# Mutating a minibinder against thymidylate kinase

The target is thymidylate kinase from the Terrabacteria group.

Target sequence: MKGLFVTFEGGEGAGKSSMLHAIGKELSEEGYQVLETREPGGIEIAEKIRHVILDTSHTAMDARTEALLYAAARRQHLVEKVVPALQEGKIVLCDRFIDSSLAYQGYARGLGMDEVYKVNDFAIEHCMPELTLLFDIEPSEGLSRIAANKGREQNRLDLEEIDFHQKVHDAYHQLADKYPNRIKVINAGQSFDKVKTAAYQALRTRLPAAK

Starting binder: SLRERLEELLEELREEGFSPEDVLMDAILALADEYEDTEYGERLFELADEVDAAFDKPIPEESVDDVVWAILDALEDGGEEAFEAAVERVRRVV

The two are predicted to dock like this:
């Protein structure tokens, strides 16, 4: 069984979802079997765990509880959807994975990247992606793309929100420096076609022969 | 037809247990694919990215159908004003 596990990472507004879809379509047209997915991915147990996280009545949820619940949902999605697809020889394109937990919870929320890594390492049982595409965009530009699309009333950002997303951006670059063979940085400030070309070329070096 | 294929997609995703947010996202992406060679293709991909950015914000399941069919109606017969109105309906839900 010789699938390829690829993850898509990056801050808000980087265009990850549309890019993942476009790359998945191109791979399928070239004859690869592709699974496009994201957590919780329709997996009943993972969906229920995510519902606990997102329930607004849980105002007392501790940050460590949240991190543990994300890891648990990740494990369930991994074993029910990702691993079987890899065993079938599919190319799995997953929107966010362990690096999101490290960047958002570990670094930006201050839980500690090493501690969040230990929790997630347990959850994923060494099932790391072979390639992570990091779609790099300046936080101010990414947030501006989202705010402009949501209309005038949401066009003001406070300094704390910008600071948080700057920390996320910093964390992703620390990870890319630490794992340069796995994490490939893609300049997401370019046109869609240029971003797609760069991302596809990084992915192509890892692809098995088509058919 | 496209409407029939989209109805089948929504039904399949719901039977598998996908959240309303996921159903909306995948519907918009399917429409973006269908209209990729038109002026609406890029705008639909951008809309899908907007939905993704709001992914941790729950939306009512009945709102999904309302906005999906509004988008499809605009794409098939409605023109620019109807398309912008449909996009604004998505933005109000997410």
């Amino acid at each position: 069984m010789k699938g390829l596990f690829v993850t898509f990472e990056g801050g808000e507004g980087a265009g990850k979802s549309s890019m993942l879809h476009a790359i998945g379509k191109e791979l399928s047209e070239e004859g690869y079997q592709v699974l496009e997915t994201r957590e919780p991915g329709g997996i009943e147990i993972a969906e229920k765990i995510r519902h606990v996280i997102l329930d607004t009545s849980h105002t007392a949820m501790d940050a460590r509880t949240e991190a543990l619940l994300y890891a648990a949902a990740r494990r369930q999605h991994l074993v029910e959807k990702v691993v079987p697809a890899l065993q079938e020889g599919k190319i799995v394109l997953c929107d966010r994975f362990i690096d999101s937990s490290l960047a958002y919870q570990g670094y930006a929320r201050g839980l500690g990247m090493d501690e969040v890594y230990k929790v997630n390492d347990f959850a994923i049982e060494h099932c790391m992606p072979e390639l992570t595409l990091l779609f790099d965009i300046e936080p101010s530009e990414g947030l501006s793309r989202i705010a402009a699309n949501k209309g005038r009333e949401q066009n003001r950002l406070d300094l704390e929100e910008i600071d948080f997303h700057q920390k996320v951006h910093d964390a992703y670059h620390q990870l890319a420096d630490k794992y340069p063979n796995r994490i490939k940085v893609i300049n997401a400030g370019q046109s869609f076609d240029k971003v797609k070309t760069a991302a596809y070329q990084a992915l192509r070096t890892r692809l098995p022969a088509a058919k | 037809s496209l409407r029939e294929r989209l109805e089948e997609l929504l039904e399949e995703l719901r039977e598998e247990g996908f959240s309303p947010e996921d159903v909306l996202m995948d519907a918009i992406l399917a429409l973006a694919d269908e209209y990729e060679d038109t002026e609406y293709g890029e705008r639909l991909f951008e809309l899908a990215d907007e939905v993704d950015a709001a992914f941790d914000k729950p939306i009512p399941e009945e709102s999904v159908d309302d906005v999906v069919w509004a988008i499809l109606d605009a794409l098939e017969d409605g023109g620019e004003e109807a398309f912008e109105a449909a996009v604004e309906r998505v933005r109000r839900v997410v």

All structures and binding changes here are computed predictions, not laboratory measurements.

## Round 1: Asp49Leu and Asp56Tyr

The binder's Asp49, in helix 3, lies against target Gly15 and hydrogen-bonds to Ser18, while its loop residue Asp56 grazes target Leu54. Are Asp49Leu and Asp56Tyr worth making?

Result: Probably not; binding is predicted to fall sharply, so the starting design remains the running best. The variant cannot be placed reliably on the target. Leucine's inability to keep the Ser18 hydrogen bonds is a plausible cause, though Tyr56 may contribute.

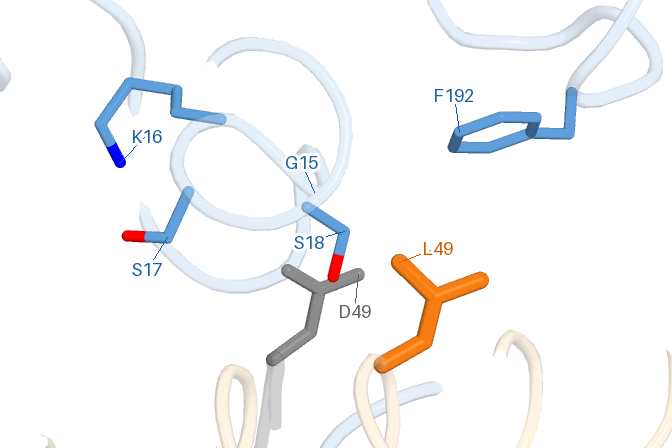
Asp49Leu near target Gly15, Ser17 and Ser18, with the old side chain gray, the new one orange and target residues blue. Dashes in these pictures mark polar contacts in a single prediction; the text goes by what most predictions agree on, which may be fewer bonds.

## Round 2: Met25Asp

Met25, in the binder's helix 2, only brushes target Ser17 and Arg38. Would Met25Asp make this a weaker binder?

Result: Not weaker, just about equivalent in the prediction, and it is not kept. Asp25 hydrogen-bonds to Ser17 and forms a salt bridge with Arg38. However, binder Asp52 and Asp26 lose those respective interactions, so gains and losses may cancel.

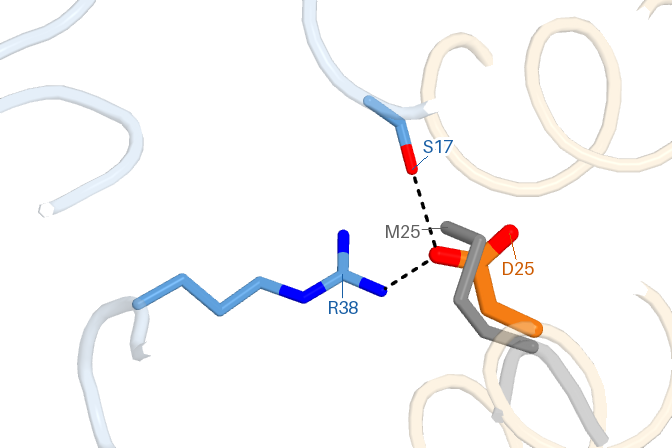
Met25Asp beside target Ser17 and Arg38.

## Round 3: Phe45Arg and Asp52Thr

In binder helix 3, Phe45 rests on target Ser18 and His21, while Asp52 forms a salt bridge with target Lys16 and a hydrogen bond with Ser17. Do Phe45Arg and Asp52Thr undermine what the running best does well?

Result: Yes, they badly undermine predicted binding and are dropped. No dependable binding arrangement emerges. Losing the aromatic contact, the acidic group or both could be responsible.

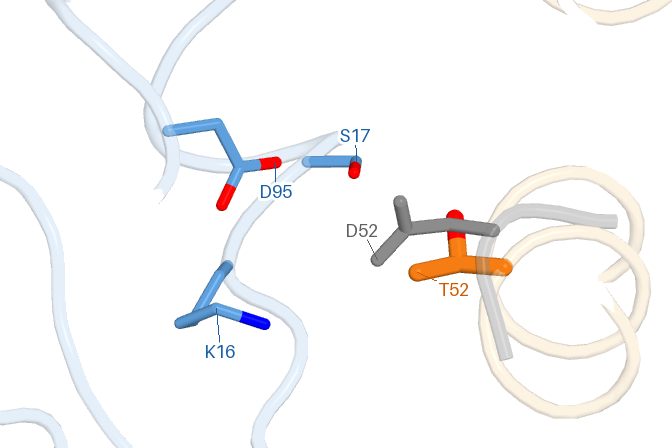
Asp52Thr, overlaid on the earlier design's pose, with target Lys16, Ser17 and Asp95.

## Round 4: Asp52Val

Besides engaging target Lys16 and Ser17, binder Asp52 sits near the target's Asp95, another negative charge. Is Asp52Val alone worth it?

Result: Probably not; a large loss of binding is predicted, and Asp52 stays. The variant's position on the target is uncertain. The bonds to Lys16 and Ser17 apparently outweigh any repulsion from Asp95.

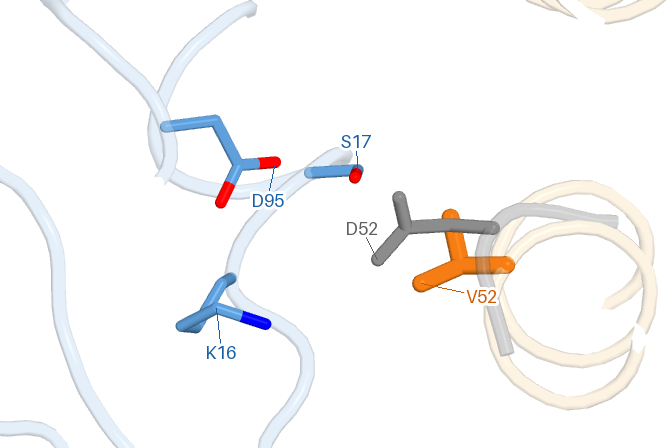
Asp52Val, superimposed on the earlier design's pose, with target Lys16, Ser17 and Asp95.

## Round 5: Glu16Thr and Phe55Ile

The binder's Glu16, in helix 1, skims target Gly42, and its loop residue Phe55 leans on target Arg38. Might Glu16Thr and Phe55Ile weaken binding?

Result: No, predicted binding is much the same, and neither is carried forward. Thr16 still skims Gly42, and Ile55 makes only glancing contact with target Arg38 and Arg50. This suggests the phenylalanine's packing adds little.

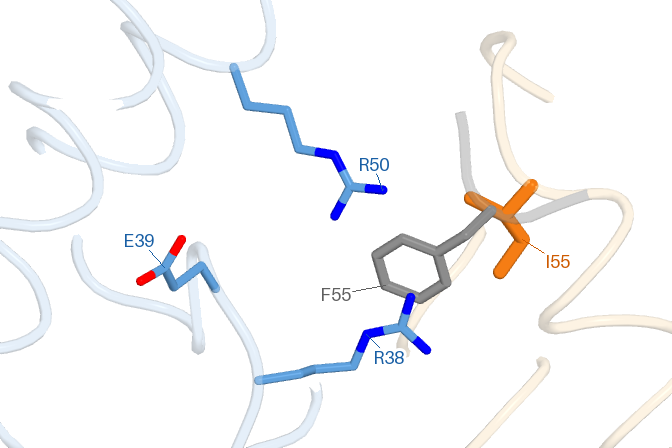
Phe55Ile with target Arg38, Glu39 and Arg50.

## Round 6: Phe18Lys

Phe18, in a binder loop, covers target Gly41 and Gly42. Does Phe18Lys undermine the running best?

Result: No, it is predicted to keep pace, though it is not adopted. Lys18 lies near the target's similarly charged Arg38 and Lys81, binder Asp52 loses its bridge to target Lys16, and binder Arg91 gains contact with target Lys150. These mostly unfavorable shifts do not explain the tie.

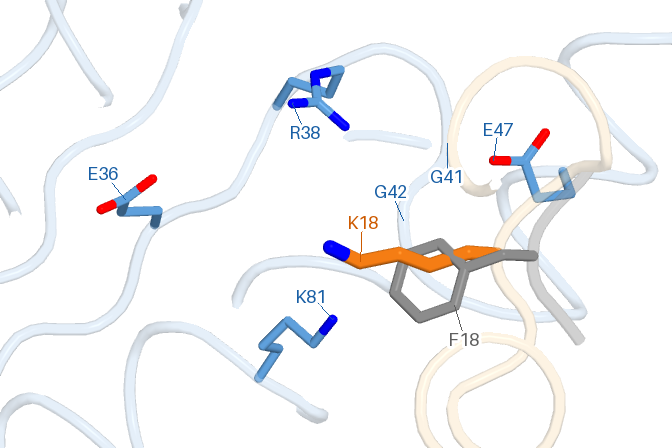
Phe18Lys among target Arg38, Gly41, Gly42 and Lys81.

## Round 7: Asp26Gln

Asp26, in binder helix 2, forms a salt bridge with target Arg38. Is Asp26Gln worthwhile?

Result: Not for binding; no real change is expected, and the running best stands. Gln26 finds no lasting partner on the target, and binder Asp52 again loses its bridge to Lys16. The Asp26 salt bridge therefore seems dispensable.

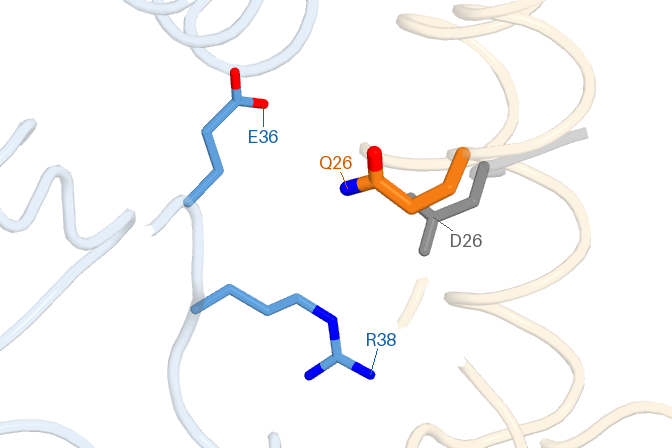
Asp26Gln near target Glu36 and Arg38.

## Round 8: Glu16Phe and Phe45Asn

Binder Glu16 just reaches target Gly42, whereas binder Phe45 sits against target Ser18 and His21. Would Glu16Phe with Phe45Asn give a weaker binder?

Result: Yes, a weaker binder is predicted, and the pair is set aside. Phe16 hardly touches Gly42, and Asn45 keeps Ser18 but loses His21. Reduced nonpolar packing at position 45 is a likely reason, although the mutations are not tested separately.

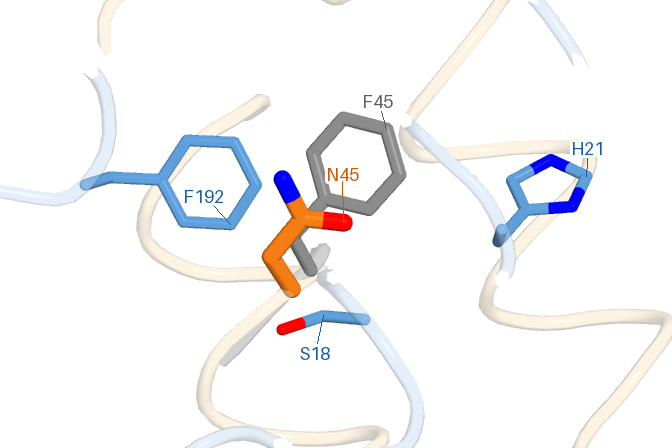
Phe45Asn with target Ser18, His21 and Phe192.

## Round 9: Phe55Tyr

The ring of the binder's loop residue Phe55 lies against target Arg38. Is Phe55Tyr worth making?

Result: Probably, yes. A gain in binding is predicted, and this becomes the running best. Tyr55 nestles against target Arg38, Pro40 and Arg50, hydrogen-bonds to the backbone of Glu39, and uses its own backbone to bond to Arg50. The added hydroxyl probably anchors the ring in a way neither phenylalanine nor isoleucine can match.

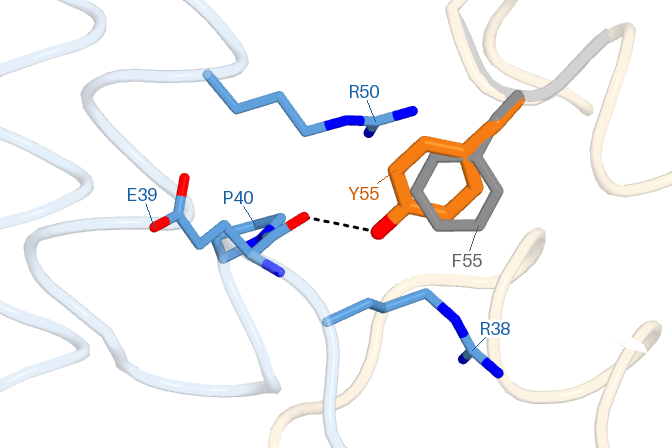
Phe55Tyr among target Arg38, Glu39, Pro40 and Arg50.

## Round 10: Phe45Leu and Pro58Leu

In the running best, Phe45 contacts target Ser18, and the loop residue Pro58 contacts target Leu54. Do Phe45Leu and Pro58Leu undermine that design?

Result: No, they build on it, improving predicted binding, and both are kept. Leu45 touches target Ser18 and Phe192, while Leu58 touches target His51 and Leu54. Broader hydrophobic packing at either site may explain the gain, even as binder Arg91 loses some contacts.

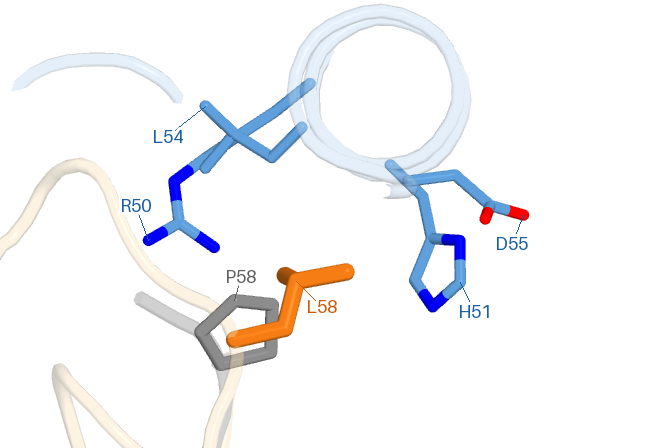
Pro58Leu beside target Arg50, His51, Leu54 and Asp55.

## Round 11: Glu21Tyr and Asp26Trp

Binder Glu21 and Asp26, both in helix 2, form salt bridges with target Arg50 and Arg38, respectively. Might Glu21Tyr and Asp26Trp make the binder weaker?

Result: Yes, far weaker by prediction, so neither is retained. Tyr21 only grazes Arg50, and Trp26 rests on the target's Glu36. Since glutamine was tolerated at position 26, the lost Glu21 bridge or tryptophan's bulk seems a likelier cause than the lost Asp26 charge.

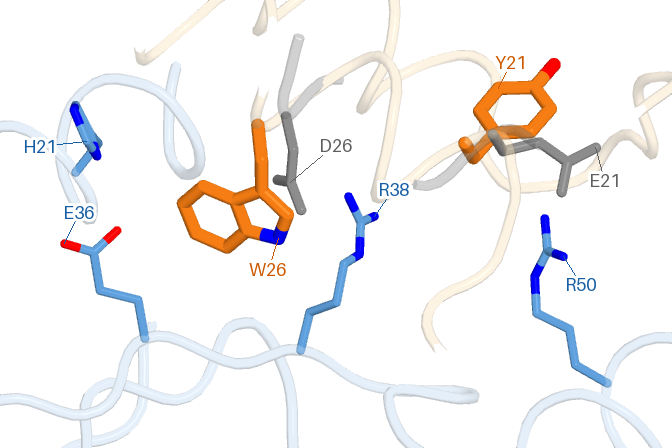
Asp26Trp and Glu21Tyr with target His21, Glu36, Arg38 and Arg50.

## Round 12: Leu29Phe and Glu42Arg

Leu29, in binder helix 2, touches target His21, while Glu42, in binder helix 3, has no consistent target contact. Are Leu29Phe and Glu42Arg worth it?

Result: Probably, yes. Stronger binding is predicted, and both join the running best. Phe29 spreads across target Ser17, Ser18 and His21, while Arg42 lies against target Phe192 and forms a salt bridge with Asp193. Target Arg38 now pairs with binder Asp52 instead of Asp22 and Asp26. The larger ring, the new charge pairing or both could account for the gain.

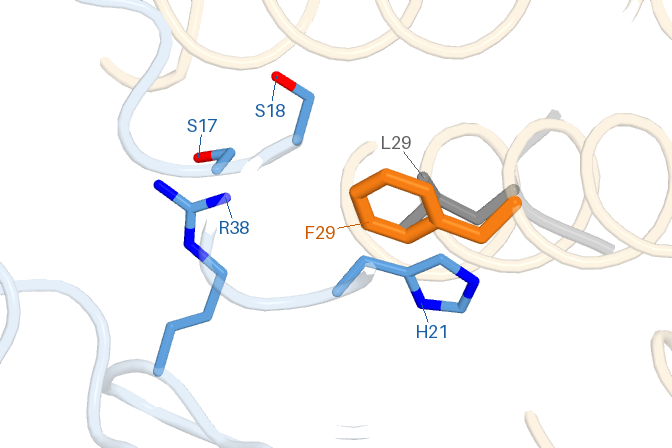
Leu29Phe with target Ser17, Ser18, His21 and Arg38.

## Round 13: Phe29Glu and Asp52Leu

Binder Phe29 covers target Ser17, Ser18 and His21, and binder Asp52 engages target Lys16, Ser17 and Arg38. Do Phe29Glu and Asp52Leu undermine the running best?

Result: Yes, severely, according to the prediction, and they are discarded. The variant has no convincing placement on the target. Losing Asp52 may be enough, as with valine earlier, but removing the ring could add to the damage.

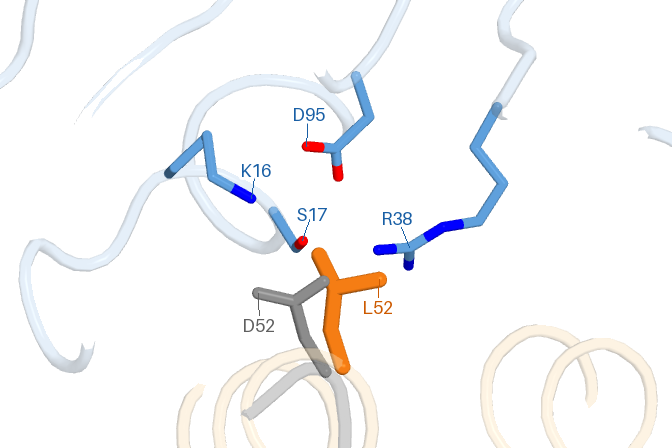
Asp52Leu, overlaid on the earlier design's pose, with target Lys16, Ser17, Arg38 and Asp95.

## Round 14: Leu45His and Tyr55Gln

Binder Leu45 meets target Ser18 and Phe192, and binder Tyr55 contacts target Arg38, Glu39, Pro40 and Arg50. Would Leu45His and Tyr55Gln weaken binding?

Result: Yes, much weaker binding is expected, and the running best is unchanged. His45 hydrogen-bonds to Ser18 but loses Phe192, and Gln55 keeps only the backbone bond to Arg50. Binder Arg42 also loses its bridge to target Asp193. These polar replacements probably sacrifice too much packing, though their separate effects are unknown.

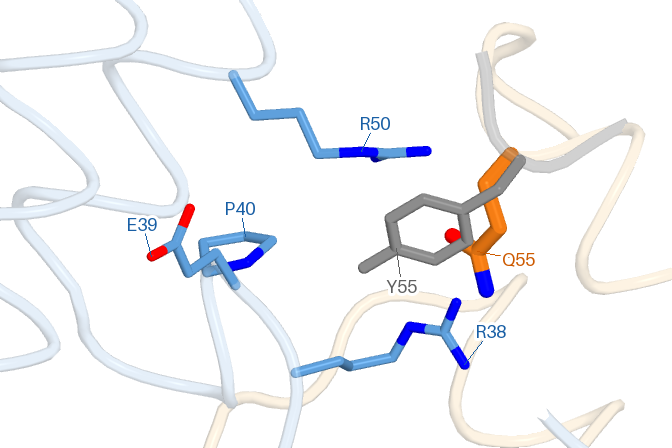
Tyr55Gln near target Arg38, Glu39, Pro40 and Arg50.

## Round 15: Phe29Ser and Asp52Glu

Binder Phe29 spans target Ser17, Ser18 and His21, while binder Asp52 bridges target Lys16 and Arg38 and hydrogen-bonds to Ser17. Are Phe29Ser and Asp52Glu worthwhile?

Result: Probably not; predicted binding falls steeply, and neither is kept. Ser29 touches only His21. Glu52 bridges target Lys16 and Arg96, but loses the Arg38 bridge and Ser17 hydrogen bond, and lies near the target's acidic Glu12 and Asp95. The longer acid may fit poorly, or the missing ring may be the main cost.

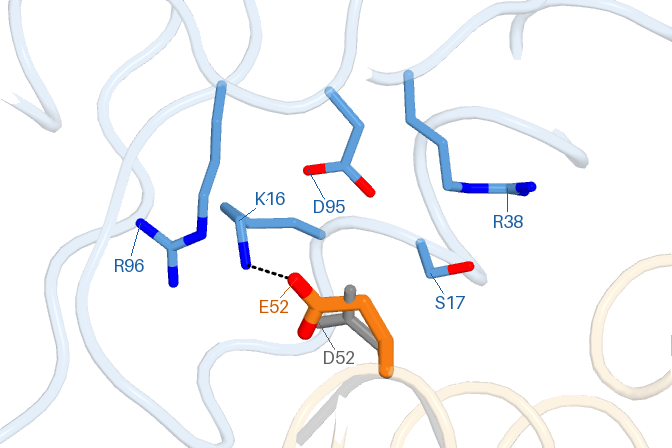
Asp52Glu among target Lys16, Ser17, Arg38, Asp95 and Arg96.

## The overall best design

The design from round 12 carries Leu29Phe, Glu42Arg, Phe45Leu, Phe55Tyr and Pro58Leu. It is predicted to bind far better than the start, with a confidently modelled interface.

Final sequence: SLRERLEELLEELREEGFSPEDVLMDAIFALADEYEDTEYGRRLLELADEVDAAYDKLIPEESVDDVVWAILDALEDGGEEAFEAAVERVRRVV

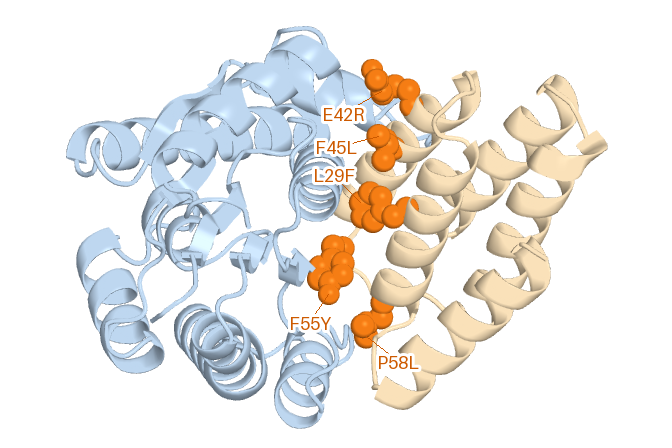
The whole final complex, with the target pale blue, the binder pale orange and side chains that differ from the start as orange spheres.

## What this target wants from a binder

The predictions favor aspartate at binder position 52, facing target Lys16, Ser17 and Arg38, and probably at 49, hydrogen-bonding to Ser18. Tyrosine at 55, which combines packing with a bond to the target's Glu39 backbone, is the only gain traced to a single mutation.

Evidence from paired mutations favors hydrophobic binder residues around this polar center: phenylalanine at 29 over target Ser17, Ser18 and His21, leucine at 45 against Phe192, and leucine at 58 against His51 and Leu54. It also supports complementary charges, with arginine at 42 facing target Asp193 and glutamate at 21 facing Arg50.

Binder positions 18, 25 and 26 each tolerate a substitution without predicted benefit. The predictions argue most clearly against replacing Asp52. More tentatively, they discourage leucine at 49, polar residues at 29 or 45, glutamine at 55, and bulky aromatics at 21 and 26 together.